A tryptophan on a helix rich in leucine and valine is the most distinctive residue of this site. It belongs to a metalloregulator ArsR/SmtB family transcription factor from Actinomycetota, and the sequence shown may be one domain of that protein.

Target: MRAISHRARRRILLLADRDAIAAGELSEALGLANATTSEHLKVLRKCGLVTLQRDGTWRRYRTDRARLRTLERWLGGVVGSLGDHPAQEQR

Starting 82-residue minibinder: PSEEEIRKRREEARRIAKAILLLPVDDEEEKEERFKILEAIADNRDKFIEENGGKYVKEVRKRLEEYLKTIKEIIREVEENN

Computed backbone of the complex, before any changes:
């Protein structure tokens, strides 16, 4: 599971952002085996970055933009807390 | 904030840190080490800084900035597809 696996998960997030998309459609767009796509979706669901939506008999996946922004905000706070920073209390 | 609220915030921070590491990392050993670093900082930042030299803390900060950059690039790409 190397840089290629990371790029596939990034592409899934882009593809599933506008409209919920089925795993088979993701496999086709990515050129991956269904099992490989399913493993990426499992990882992304565990992170909360992709949610599962049921559309009749179909299972579709959608990117959670709010979760992405939450991760960005939290990590930005951690990074800022470790910096060589001016003391805010000076002003 | 109450002590219960502080405890809940720490639990949420730990869950968020784990999610961050699952997205960009390919190597399970490296992922676990990075998670321990994020958890230590979330638990007690001042203690982490005091116990690790300024050079190491600076290096940790730079690596976390790289992760943050990756997350920002993904968000930017998602938003540009609207």
């Amino acid at each position: 599971m190397r840089a290629i696996s990371h790029r596939a998960r990034r592409r899934i997030l882009l593809l599933a952002d506008r409209d919920a998309i089925a795993a088979g459609e993701l496999s086709e767009a990515l050129g991956l085996a269904n099992a490989t796509t399913s493993e990426h979706l499992k990882v992304l669901r565990k992170c909360g970055l992709v949610t599962l939506q049921r559309d009749g008999t179909w299972r579709r996946y959608r990117t959670d933009r709010a979760r992405l922004r939450t991760l960005e905000r939290w990590l930005g706070g951690v990074v800022g807390s470790l910096g060589d920073h001016p003391a805010q209390e000076q002003r | 904030p109450s002590e219960e609220e502080i405890r809940k915030r720490r639990e949420e921070a730990r869950r968020i840190a784990k999610a961050i590491l699952l997205l960009p990392v390919d190597d399970e050993e490296e992922k676990e080490e990075r998670f321990k670093i994020l958890e230590a900082i979330a638990d007690n930042r001042d203690k982490f800084i005091e116990e690790n030299g300024g050079k190491y803390v600076k290096e940790v900060r730079k690596r976390l900035e790289e992760y943050l950059k990756t997350i920002k690039e993904i968000i930017r790409e998602v938003e540009e597809n609207n």

All structures and binding outcomes here were computed, and none was measured in an experiment.

At the start, binder A13, I16, I20 and L38 gathered around that tryptophan, target W74. The binder's fourth helix ran along the same target helix and reached across to target R10 and L14.

My guess from the prediction was that the first variant, L68F+E79D, greatly weakened binding. Binder L68 had rested against target E72, L75 and G76, while binder E79 formed a salt bridge with target R69. A bulky ring might crowd the helix, and a shorter acid might miss the arginine, but the variant could not be placed reliably enough to tell.

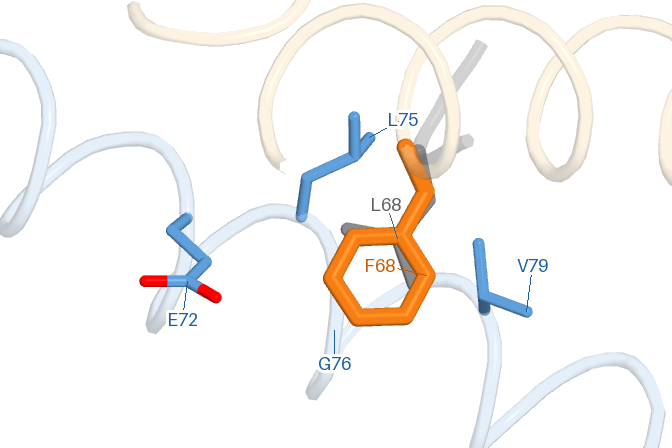
Binder L68F near target E72, L75, G76 and V79, with the old side chain gray, the new one orange and target residues blue. Dashes in these pictures mark polar contacts in a single prediction; a bond that most other predictions lack is treated as absent in the text.

Given L68I+E73R, the model expected diminished binding. The isoleucine kept target L75 and reached V79 but left E72 and G76. Binder R73 lost the glutamate's salt bridge with target R10 and found no lasting partner. Either the altered packing or the charge reversal could have been responsible.

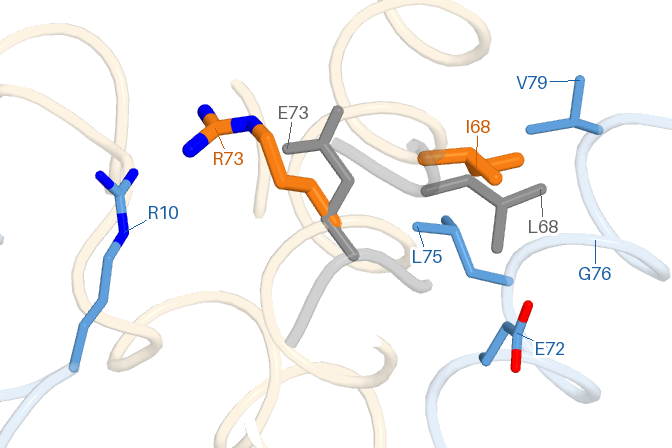
Binder L68I+E73R with target R10, E72, L75, G76 and V79.

With I16L, the predicted interaction was essentially undisturbed. Both isomers lay against target L71 and W74 from the binder's first helix, suggesting that branching mattered little here. The starting design remained the best design so far.

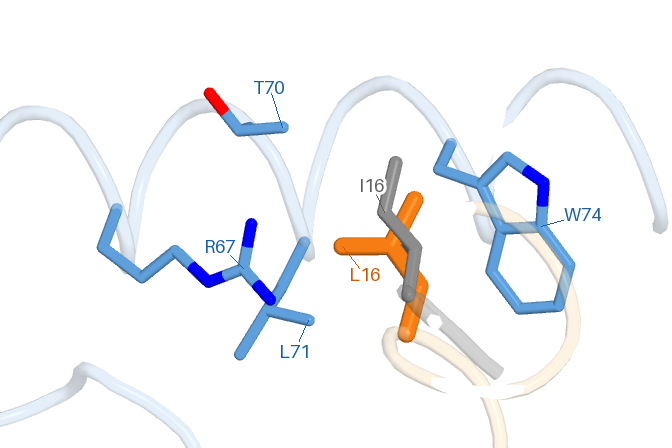
Binder I16L beside target R67, T70, L71 and W74.

My reading of the model was that K72N strengthened binding, and it was carried forward. The fourth-helix lysine had leaned on target E72, which the asparagine only grazed. Elsewhere, binder I16 reached target T70, and binder loop residue D26 gained hydrogen bonds to the backbone of target S5 and H6. Those gains may have helped, though the local contacts did not explain how they arose.

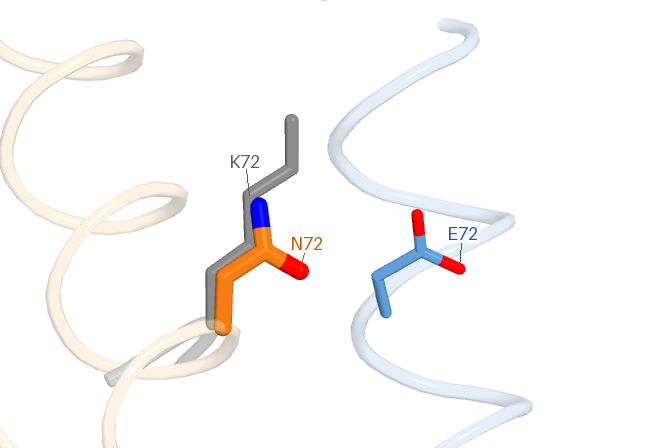
Binder K72N next to target E72.

Given E77Y, the model expected sharply diminished binding. Tyrosine touched target L14 from the fourth helix, as glutamate had, but binder D26 lost its hydrogen bonds to target S5 and H6. The damage may therefore have been indirect, through a loosened loop.

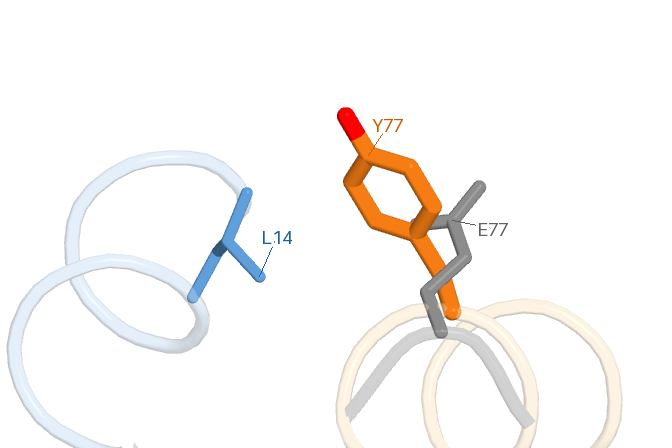
Binder E77Y beside target L14.

Due to E11K+I16L+P24V, the modelled interaction was reinforced, making this the best design so far. Within the first helix, position 11 still had no steady partner, position 16 kept target T70, L71 and W74, and position 24 still skimmed target H6. Binder R15 gained a hydrogen bond to the backbone of target K46 and contact with C47, and binder A17 met target W74, although binder E73 lost its salt bridge. No single substitution could be credited.

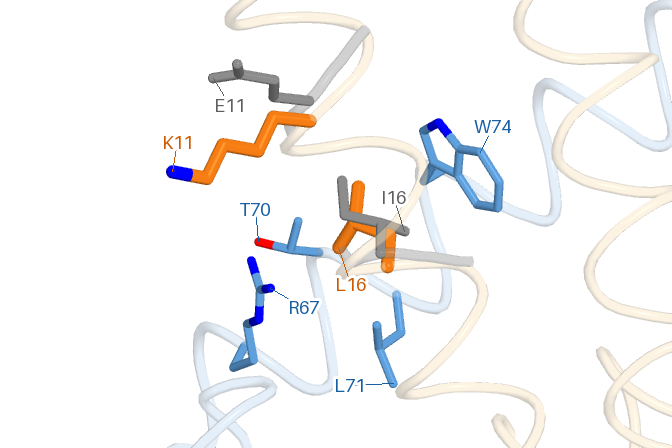
Binder I16L and E11K, with target R67, T70, L71 and W74.

My guess from the prediction was that V25H+A42F left binding about unchanged, and neither was kept. Either residue at binder loop position 25 only brushed target H6 and R9. Binder F42, in the second helix, made fuller contact with target W74 than alanine had, without evident benefit.

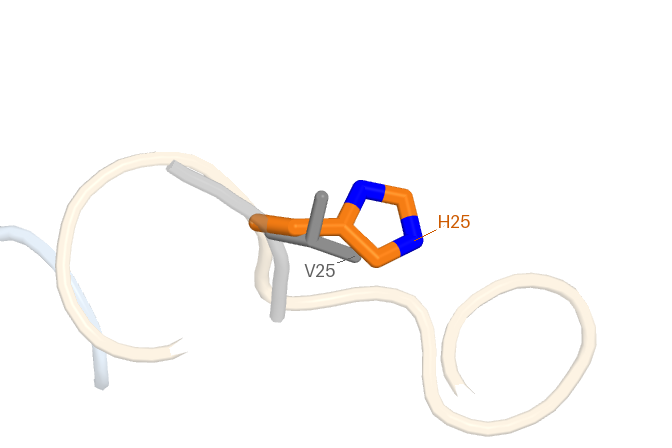
Binder V25H, with no target residue close enough to draw.

Given E65I+N72Q, the model expected essentially unaltered binding. Binder I65 lay against target V79 just as glutamate had, and the longer amide of binder Q72 hydrogen-bonded to target E72. Such a bond may do little more than replace one to water. The pair was not retained.

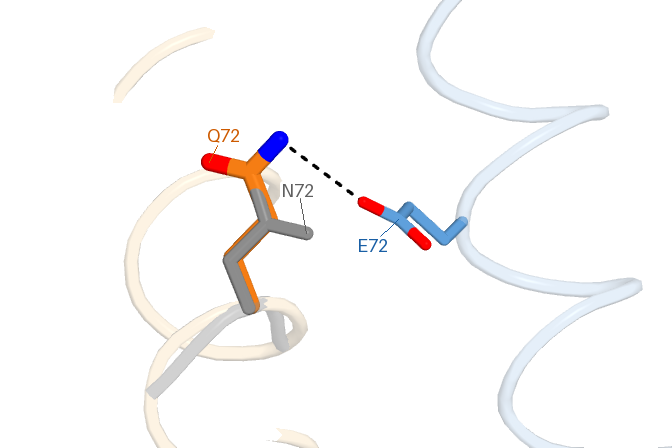
Binder N72Q next to target E72.

Due to A19F+L68V, the predicted interaction was undermined. Binder A19 had nestled among target C47, L49 and L71, whereas phenylalanine left L49 and spread to K46 and R67. The ring may have displaced its neighbours, since binder E12 lost its salt bridge to target R67 and binder R15 lost its hold on target K46 and C47. Meanwhile the shorter binder V68 kept only target L75, so either substitution could have hurt.

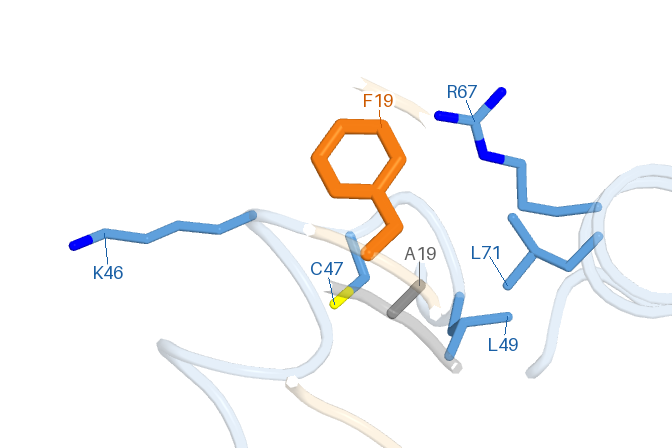
Binder A19F among target K46, C47, L49, R67 and L71.

I read the prediction for K31A+I74V+I75V as binding roughly unchanged, and the set was dropped. Alanine removed a second-helix positive charge near target R9. In the fourth helix, V74 kept target R10 and L68, while V75 kept target L68 and E72 but lost R69. Relief of repulsion and new contacts from binder L23 and T70 may have offset the lost packing.

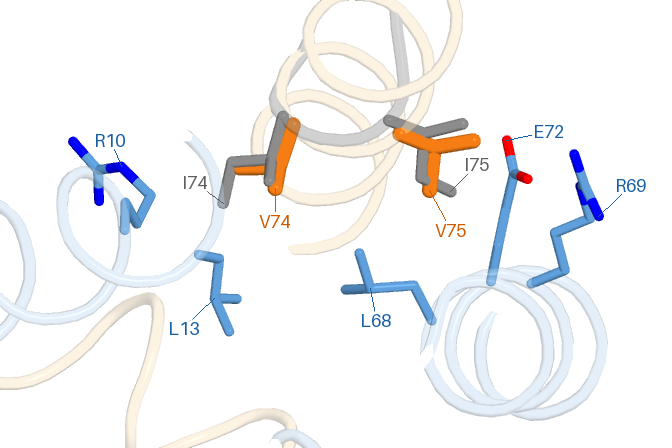
Binder I74V and I75V with target R10, L13, L68, R69 and E72.

Given I75L+V78L, the model expected much the same binding. Binder L75 still met target L68, R69 and E72, and binder L78 still met target L14, D17 and R65, preserving a backbone hydrogen bond with that arginine. This end of the fourth helix seemed tolerant of aliphatic swaps, but neither was kept.

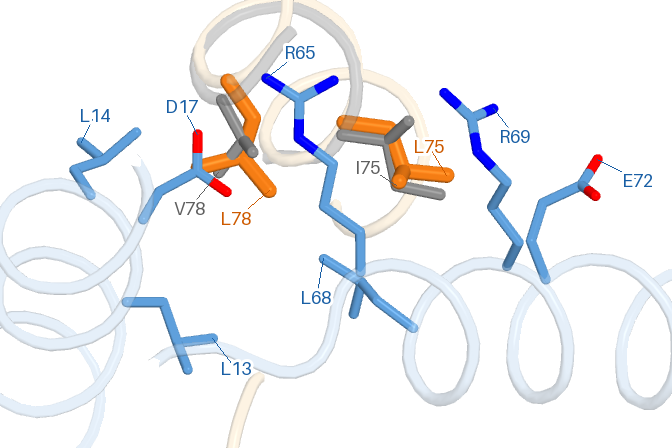
Binder I75L+V78L with target L14, D17, R65, L68, R69 and E72.

Due to L22G+L23I+L38M, the computed interaction was undermined. Glycine at binder position 22 kept the backbone hydrogen bond to target R9 but had no side chain to cover R9, V43 and C47. Binder I23 held target L49 but lost L13, while binder M38 still touched target W74. Lost packing at the end of the first helix was a likely cause, though no substitution was tested alone.

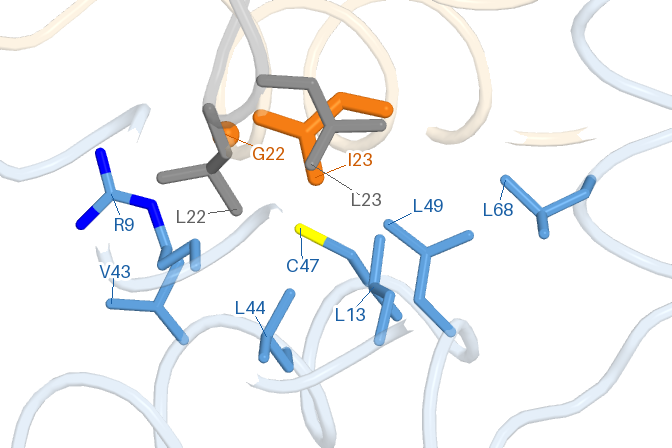
Binder L22G and L23I with target R9, L13, V43, C47 and L49.

My guess from the model was that A19G+I74V strengthened binding, and it became the best design so far. Binder G19 only grazed target C47, L49 and L71, where alanine had sat snugly, and binder V74 kept target R10 and L68. Binder L16 now reached target R67, binder L23 target R9, and binder V78 target L13. Smaller residues may have let the helices settle closer, but neither substitution was isolated.

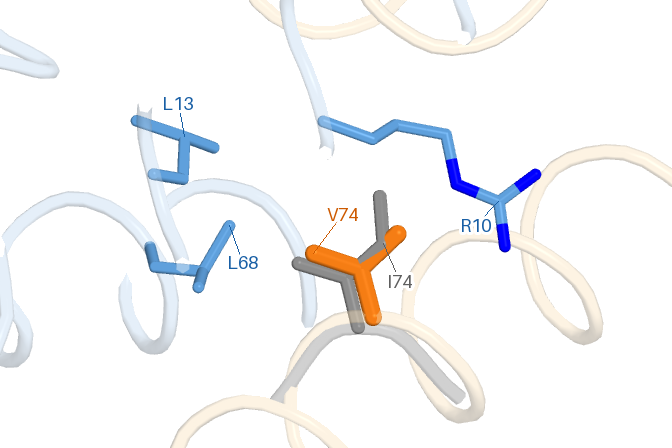
Binder I74V beside target R10, L13 and L68.

Given K8E+R61K+N81A, the model expected binding to be about unaltered, and none was carried forward. Binder position 8 had no stable partner with either charge, and position 81 stayed at the fringe of target L14. Binder K61 kept the arginine's contacts with target L82 and G83 and added V79.

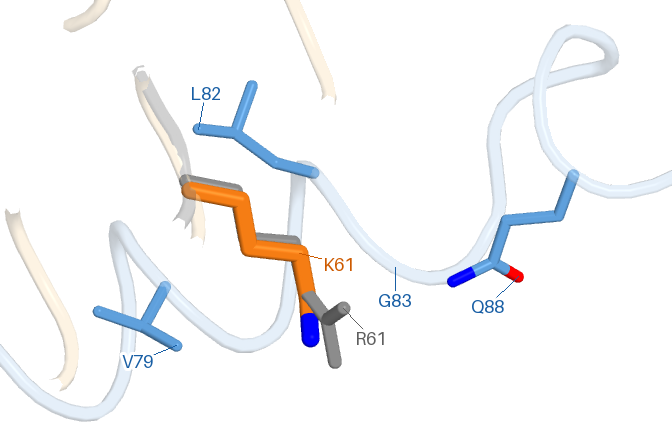
Binder R61K with target V79, L82, G83 and Q88.

With R61K alone, the predicted interaction was again undisturbed, so arginine stayed. Lysine once more added target V79 to L82 and G83, suggesting that either long, basic side chain could cover this patch from the fourth helix.

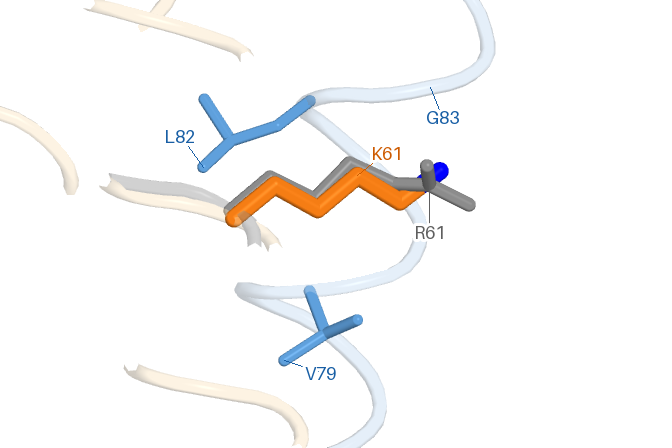
Binder R61K beside target V79, L82 and G83.

My reading of the prediction was that E66K+N72K left binding about unchanged, and the pair was not kept. Binder position 66 had no lasting contact either way, while binder K72 leaned on target E72 again and binder V74 lost target L68. Restoring lysine at no clear cost suggested that the earlier advantage of asparagine depended on its surroundings.

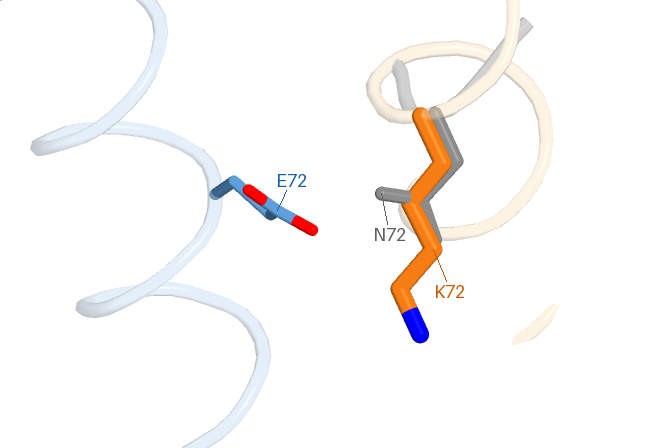
Binder N72K next to target E72.

The best design overall carried E11K+I16L+A19G+P24V+K72N+I74V and was predicted to bind far better than the start, with a confidently modelled interface.

Final design: PSEEEIRKRRKEARRLAKGILLLVVDDEEEKEERFKILEAIADNRDKFIEENGGKYVKEVRKRLEEYLKTINEVIREVEENN

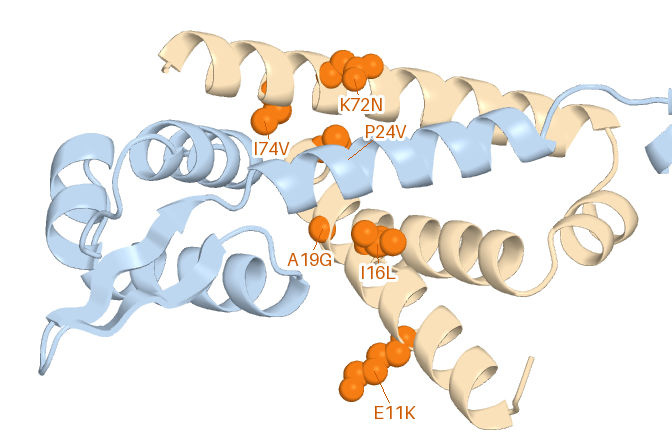
The whole final complex, with the target pale blue, the binder pale orange and side chains that differ from the start as orange spheres.

The predictions favored a broad hydrophobic face. Binder A13, L16, A17, I20 and L38 surrounded target W74, binder L64 and L68 covered target L75, and binder I41, F48, I49 and V57 enclosed target L82. Leucines at binder positions 22 and 23 and aliphatic side chains at 74, 75 and 78 extended that face, and glycine at 19 did well together with valine at 74. Polar anchors completed it: binder E12 and E79 paired with target R67 and R69, binder R15 bonded to the backbone of target K46, and binder D26 held target S5, H6 and R9.

Among binder substitutions, the predictions disfavored tyrosine at 77. They also disfavored variants that replaced L68, put a large ring at 19, reversed the charge at 73 or gave up the leucines at 22 and 23, although those changes were only seen in combinations. Positions 16, 61, 65, 75 and 78 accepted the alternatives tried, which kept most or all of their packing against the target.